Review of a minibinder against the cupin fold metalloprotein WbuC

The target was a bacterial protein, the cupin fold metalloprotein WbuC.

Target sequence: MQIIDQHLLDALSLAARKSPRLRKNHNLHVSYDDPCQRLLNAVEPGSYIRPHRHLEFAKPECFVLLRGRMTVLIFNDDGRIEQIVPLSVGAGCQGIDIPSGFWHSMVSLVPGSIFFETKPGPYHPLSDKDFAPWAPAEGSPEAGDYLKALESAVRPR

Starting sequence of the 64-residue minibinder: MTNEQLIKMIKIRYGQLKIMYSDADGVLAMEKEKFDYVMSKEGSRNKKALEEYLDELEDYLRDV

Backbone model:
């Protein structure tokens, strides 16, 4: 039994800040074989989540923001931003349910941002994600400028 | 888990990382350095280091 409390969230955000990629997940399920996959994701500003889609049939992802501020981006097949969904706690939009096949990413706008995620299992690492070929690879020289462009597109005035 | 079980799982997950991140040379270079350490004589005896590296590999593979 795991309790999702402030101590867990703070420890996870600290781990994310120390991570080279500025994010860290925390699994609530026991293994990739669990039919009910549930996890926390702490994502710090500056973390580049490469646009991707999930290929497995009927495996949507549901995201709910627990704290901080994040924005979900939906892209068309050409890599243009098709939809911008700002997430906030207690007002406006708190979460999103994304069907399989949609190109998406997320941008963290506030330190300490954490969302809860669930999707159907089992989880298969090598068949789950399709990374967008029009987006730079994580850790590439182009990734920083691309992330800055995404951040500029989603920041409120 | 024992150190031997952790090492076996780390090898499996590292192989999966190389496939999933095959176009991410920067990630692969950094993770190879960490993998080589935990497979070394010193690293393989350090259970905390093995547990932490397995957790990092699974973080990459699960991601978002």
């Amino acid at each position: 039994m795991q309790i999702i409390d402030q101590h867990l969230l703070d420890a996870l955000s600290l781990a994310a800040r120390k991570s080279p990629r500025l994010r860290k997940n925390h699994n609530l399920h026991v293994s990739y074989d669990d039919p009910c996959q549930r996890l926390l994701n702490a994502v710090e500003p500056g973390s580049y989540i490469r646009p991707h889609r999930h290929l497995e049939f009927a495996k949507p992802e549901c995201f709910v923001l627990l704290r901080g501020r994040m924005t979900v981006l939906i892209f068309n097949d050409d890599g243009r931003i098709e939809q911008i969904v700002p997430l906030s706690v207690g007002a406006g939009c708190q979460g999103i349910d994304i069907p399989s096949g949609f190109w998406h990413s997320m941008v963290s706008l506030v330190p300490g941002s954490i969302f809860f995620e669930t999707k159907p299992g089992p989880y298969h690492p090598l068949s789950d994600k399709d990374f967008a070929p029009w987006a730079p690879a994580e850790g590439s020289p182009e990734a920083g400028d691309y992330l800055k462009a995404l951040e500029s597109a989603v920041r409120p005035r | 888990m024992t150190n031997e079980q952790l090492i076996k799982m780390i090898k499996i997950r590292y192989g999966q990382l190389k496939i999933m991140y095959s176009d991410a040379d920067g990630v692969l270079a950094m993770e190879k350095e960490k993998f080589d350490y935990v497979m070394s004589k010193e690293g393989s005896r350090n259970k905390k280091a093995l547990e932490e590296y397995l957790d990092e590999l699974e973080d990459y593979l699960r991601d978002v």

All structures and effects on binding described here came from computation, and none was measured in an experiment.

In round 1, with D25P in place, the target was predicted to be engaged better than by the starting design. Neither residue at this helix 2 position made a lasting contact with the target. Elsewhere, binder V64 gained packing against target H52, and binder R62 lost its packing against target N25. Proline restricts the backbone and may have steadied this early part of the helix. The variant became the incumbent.

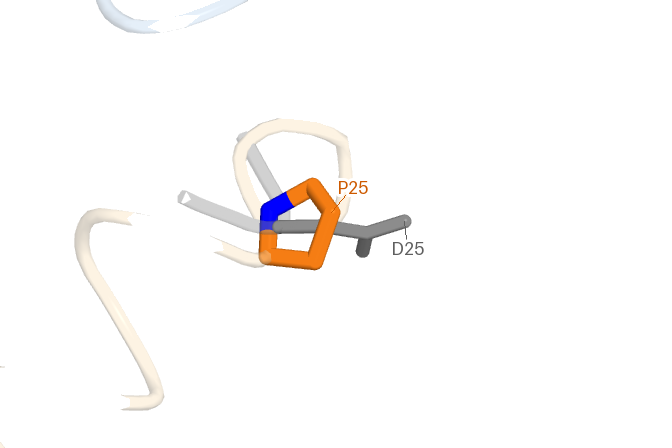
D25P, with the old side chain in gray and the new one in orange; target residues, blue in the close-ups, are too distant to appear here. In every panel, a dashed line is a polar contact in that particular model; the text follows the consensus of the predictions, so the two can differ.

Where K41E was made, in round 2, the modelled affinity was preserved. This helix 3 position had no persistent contact with the target before or after, which probably explains why reversing its charge mattered so little. K41 was retained.

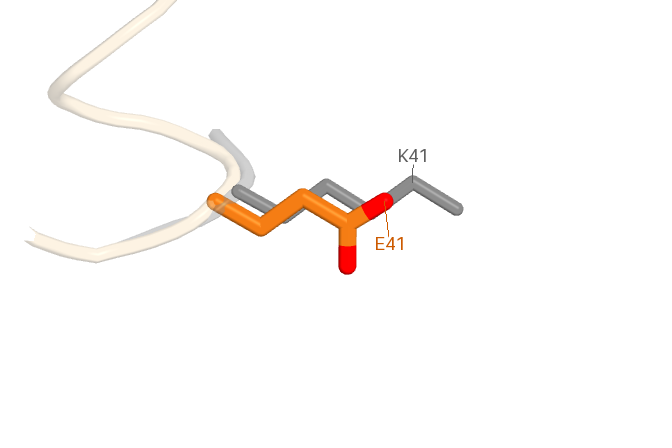
K41E, with no target residue near enough to be drawn.

Had R62Y been adopted in round 3, the target would have been held more weakly, according to the prediction. In helix 4, the arginine hydrogen-bonded to target Q37 and lay against L39 and Y123, close to the like charge of K119. Tyrosine kept that bond and packing, removed the charge and also reached target N27, H29 and Y32, although the backbone hydrogen bond to target K129 was lost. The contacts did not clearly explain the setback, and R62 stayed.

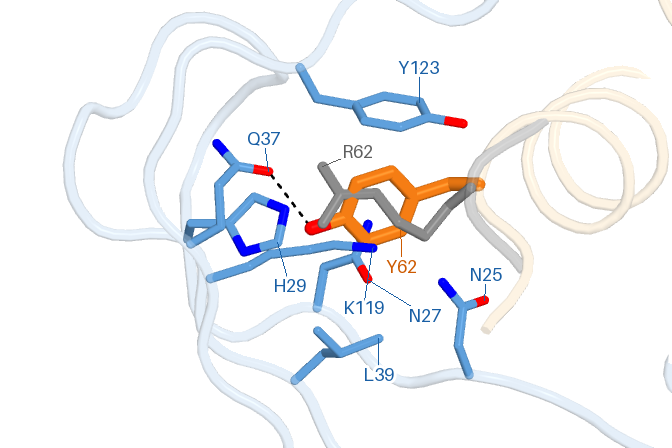
R62Y among target N25, N27, H29, Q37, L39, K119 and Y123.

In round 4, the L61F variant's computed affinity sank far below the incumbent's. This helix 4 leucine rested on target P125 and bonded through its backbone to Y123. Phenylalanine kept both interactions and added packing against Y123, but binder D59 lost its salt bridge to target R21 and binder R62 came off target L39. The larger ring may have disturbed the seating of the helix. It was not kept.

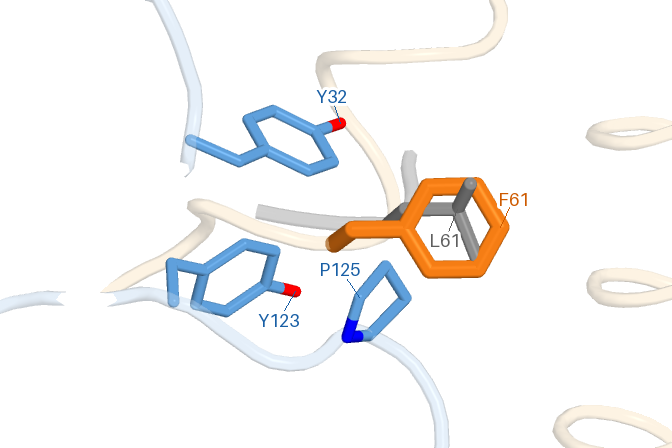
L61F beside target Y32, Y123 and P125.

Y60F, when placed in the incumbent in round 5, left predicted binding about where it was. Either ring at this helix 4 position lay against target R21, suggesting that the tyrosine hydroxyl contributed little. Binder D63 gained a backbone hydrogen bond to target N25, while binder V64 lost contact with target H52. The incumbent kept Y60.

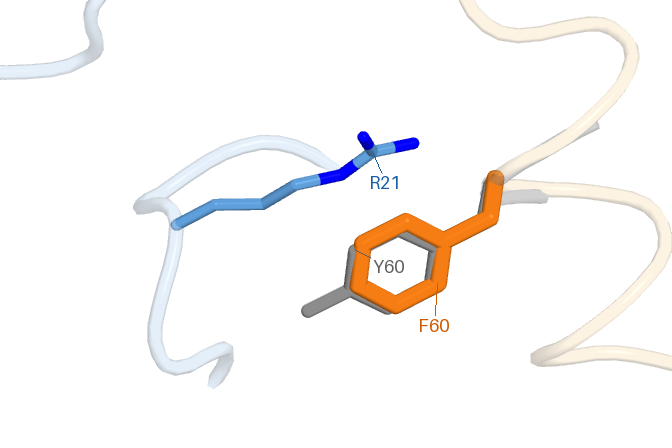
Y60F next to target R21.

With M30K in place in round 6, the modelled binder engaged the target better than the incumbent did. This helix 2 methionine had touched target P20 in the starting design, but it had no stable contact in the incumbent, and the lysine made none either. A charged side chain may have suited an exposed position better, though the contacts offered no explanation. M30K was carried forward with D25P.

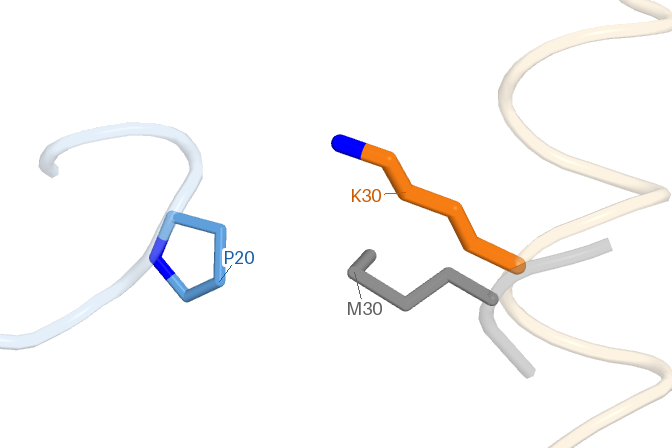
M30K shown with target P20.

Where D55E was made, in round 7, the predicted affinity slipped. Both acids formed a salt bridge from helix 4 to target K24, and no other contact changed. Glutamate's extra methylene may have made the same pairing more strained or more costly to hold in place. D55 was retained.

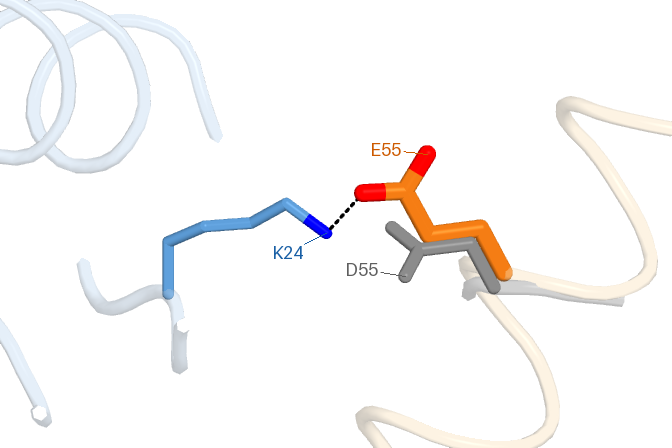
D55E with target K24.

Had D63N been adopted in round 8, a weaker hold on the target would have been expected. In the binder's C-terminal loop, the aspartate formed salt bridges with target R21 and R23, despite the nearby negative charge of target E138. Asparagine replaced these with hydrogen bonds and packed against target F131, while binder M20, Y21 and V27 lost packing. Pairing with the arginines was apparently worth more than relief from the repulsion, and D63 stayed.

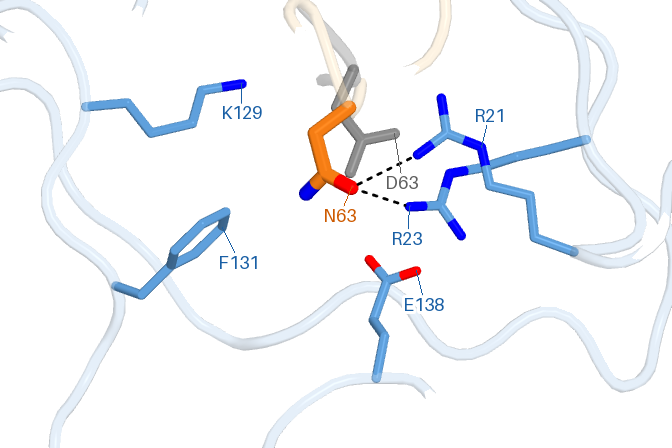
D63N among target R21, R23, K129, F131 and E138.

In round 9, the I19N variant's affinity was predicted to fall far below the incumbent's. The helix 1 isoleucine packed against target L126. Asparagine still reached it, but a polar amide is a poor partner for leucine, which cannot replace the hydrogen bonds that water provides. That mismatch was a likely cause. Binder M20 also lost contact with target K129, and binder D63 its backbone bond to target N41. The mutation was dropped.

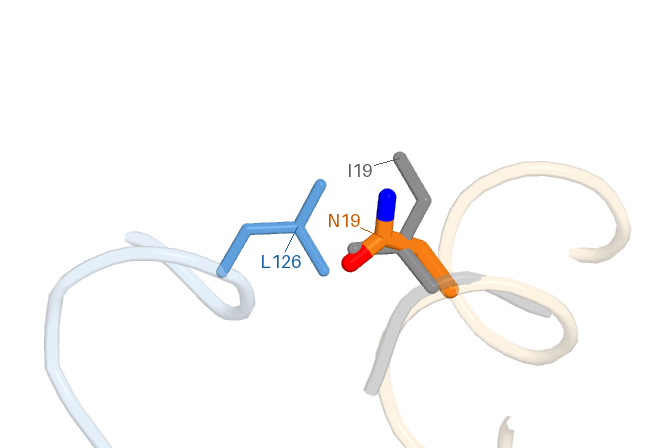
I19N beside target L126.

G26A, introduced into the incumbent in round 10, shifted computed binding favorably. The helix 2 glycine had made no consistent contact, whereas alanine settled against target G139. Because G139 has no side chain, a methyl group can approach its backbone closely. Alanine also favors a helix more than glycine does, so both packing and stability may have contributed. The incumbent now carried D25P/G26A/M30K.

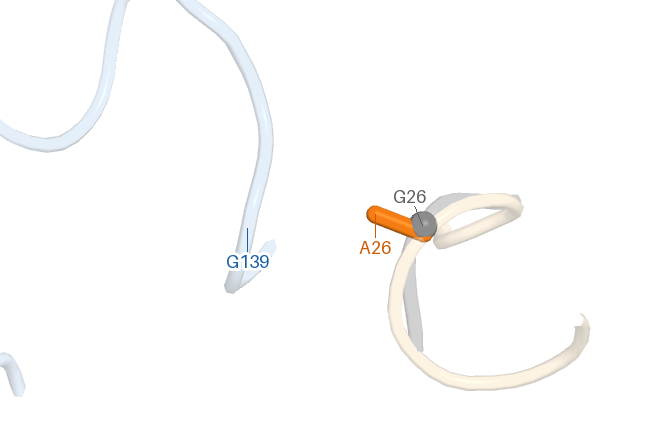
G26A next to target G139.

With L61E in place in round 11, predicted engagement of the target was far worse than for the incumbent. Glutamate retained the contact with target P125 and the backbone bond to Y123, and added packing and a hydrogen bond with target Y32. However, binder E58 lost its backbone bond to that tyrosine, binder R62 its salt bridge to target E117, and binder M20 its contact with target F131. A charge probably sat poorly against the proline ring. Together with L61F, this suggested a need for both the size and the nonpolar character of leucine, which was kept.

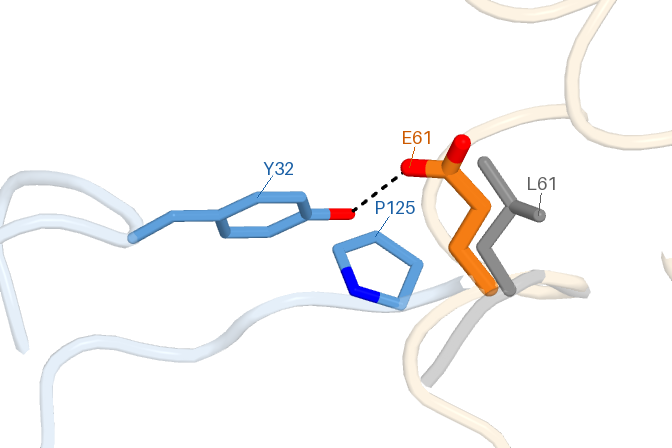
L61E with target Y32 and P125.

Where V64T was made, in round 12, the computed affinity held steady. The binder's terminal valine sat among target I49, H52, F63 and F115, with a backbone bond to K129. Threonine, similar in shape, kept the packing against the phenylalanines, and its backbone bonded instead to target H52, H54 and H104. The new polar contacts may have offset the lost packing. V64 remained.

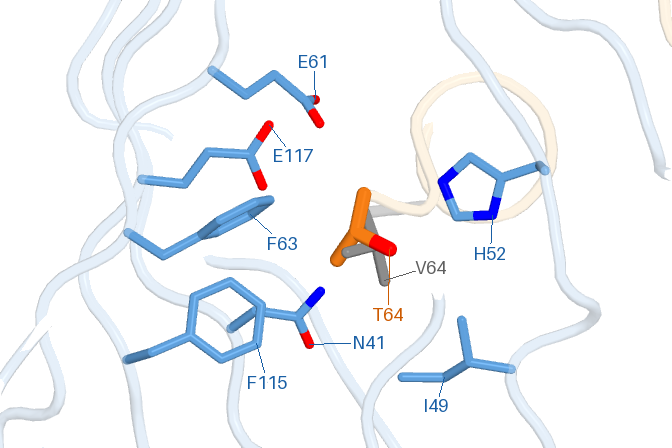
V64T among target N41, I49, H52, E61, F63, F115 and E117.

Had E58A been adopted in round 13, the modelled grip on the target would have loosened. The helix 4 glutamate lay against target Y32 and shared a backbone hydrogen bond with it, while alanine only grazed target N25 and Y32. Binder D59 also lost packing against target N25, as did binder M20 against target K129. The longer side chain seemed to give the tyrosine a surface that a methyl could not, and E58 was kept.

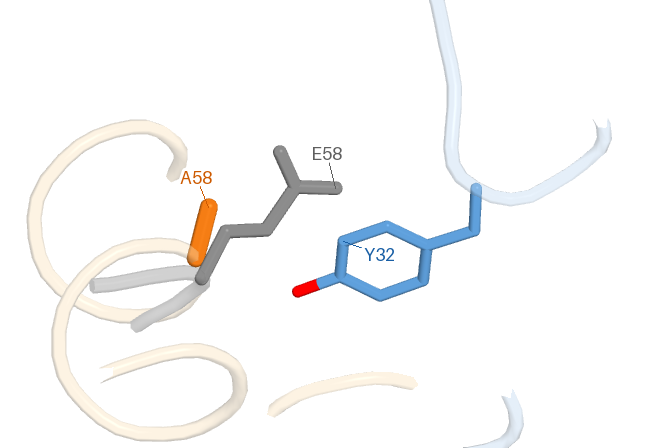
E58A beside target Y32.

In round 14, the D59Q variant's expected affinity stayed level with the incumbent's. This helix 4 aspartate had a salt bridge and a backbone bond to target R21, packing against K24 and N25, and hydrogen bonds to N25. Glutamine kept only the packing against target N25 and the bond to its backbone, while binder D63 gained a backbone bond to the same residue. The salt bridge therefore appeared dispensable, but without a gain D59 stayed.

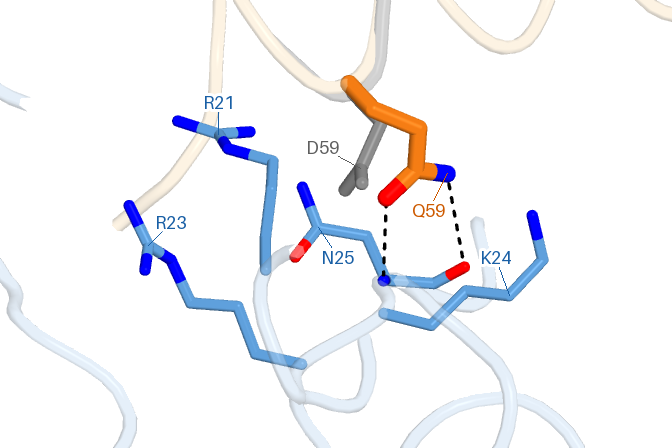
D59Q with target R21, R23, K24 and N25.

D23E, when placed in the incumbent in round 15, shifted predicted binding sharply for the worse. From the loop between helices 1 and 2, either acid formed a salt bridge with target R50. The surroundings changed, however: binder Y21, A26 and V27 lost their respective contacts with target F131, G139 and E138, while binder M20, A24 and Y60 made new ones. Fitting a longer side chain into the same bridge may have displaced the loop and its flanking helices. D23 was retained.

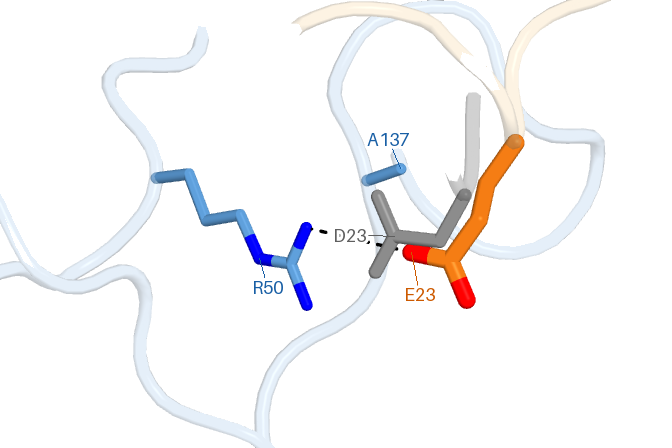
D23E near target R50 and A137.

With I19M in place in round 16, the target was modelled as being engaged about as well as by the incumbent. Methionine packed against target L126 as isoleucine had, and nothing else changed. Set beside I19N, this suggested that hydrophobic character mattered more than exact shape at this helix 1 position. The incumbent kept I19.

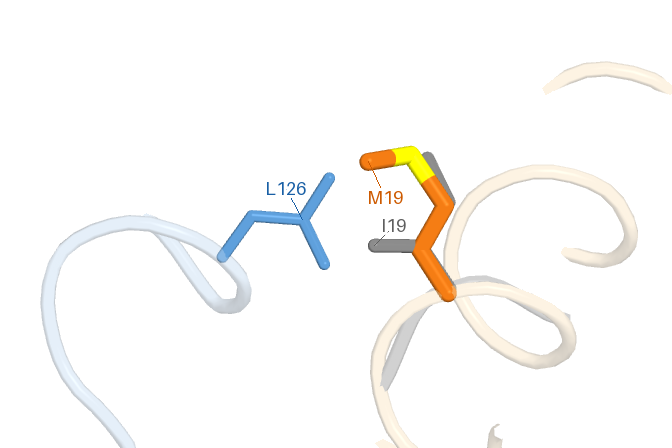
I19M next to target L126.

Where R13V was made, in round 17, the computed affinity declined. The arginine reached from helix 1 to lie against target Y32, and valine, presumably too short, found no regular partner. Binder M20 also came away from target P125 and K129, and binder Y21 from target F131. New contacts between helix 4 and target N25 apparently did not compensate, and R13 stayed.

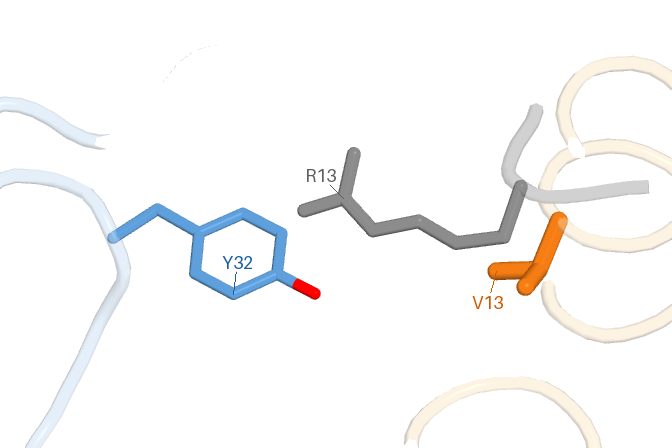
R13V shown with target Y32.

Had D63S been adopted in round 18, the target would have been held less tightly, as modelled. Serine at this loop position made a backbone bond to target R23 and touched K129, but gave up the salt bridges to target R21 and R23. Binder M20, Y21 and A26 lost packing as well. Both neutral replacements had now fared worse, which pointed to the negative charge as the useful feature. D63 was kept.

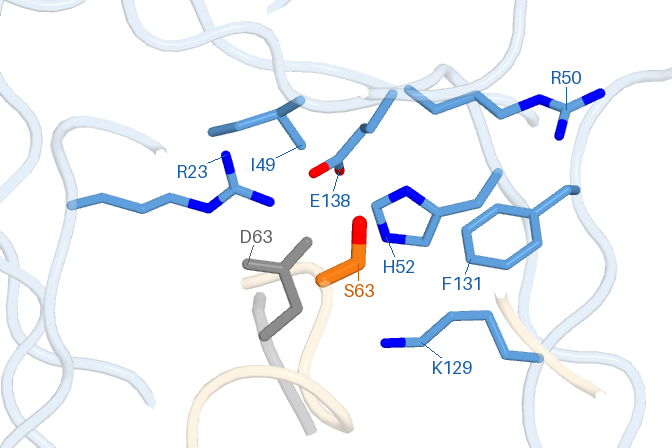
D63S among target R23, I49, R50, H52, K129, F131 and E138.

The best design overall was D25P/G26A/M30K. It was predicted to bind far better than the starting design, and its interface was modelled with confidence. All three mutations lay in helix 2, and only A26 made a sustained contact with the target.

Final sequence: MTNEQLIKMIKIRYGQLKIMYSDAPAVLAKEKEKFDYVMSKEGSRNKKALEEYLDELEDYLRDV

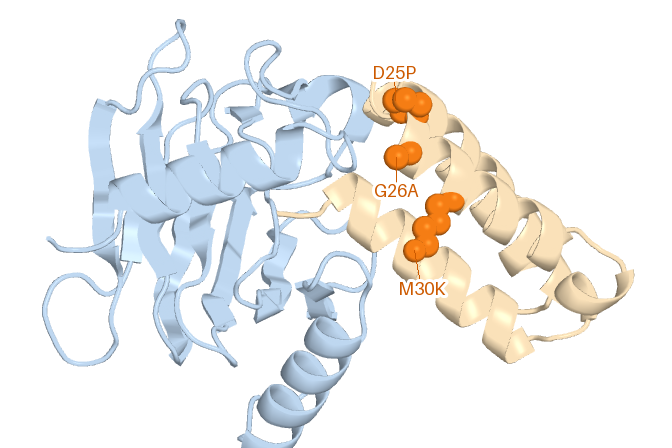
The whole final complex, with the target in pale blue, the binder in pale orange and the side chains that differ from the start as orange spheres.

Taken together, the predictions favored an interface carried by helix 1, the loop after it, helix 4 and the C-terminal tail. The target's basic residues were best met by aspartates: binder D23 at target R50, binder D55 at target K24, and binder D63 at target R21 and R23. Target P125 and L126 called for nonpolar partners, with leucine at binder position 61 and isoleucine or methionine at 19. Target Y32 was better served by the long side chains of binder R13 and E58 than by short ones, and arginine was preferred to tyrosine at binder position 62. The gains came from helix 2, with alanine at 26 against target G139, and proline at 25 and lysine at 30 probably acting indirectly.

The predictions tolerated K41E, D59Q, Y60F and V64T individually, without rewarding them. They argued against lengthening the binder's aspartates at 23 and 55, neutralizing 63, shortening 13 or 58, placing a polar amide at 19, or putting an aromatic ring or an acid at 61. The largest predicted penalties fell at positions 19, 23 and 61, in each case even though the new residue still reached its original partner on the target.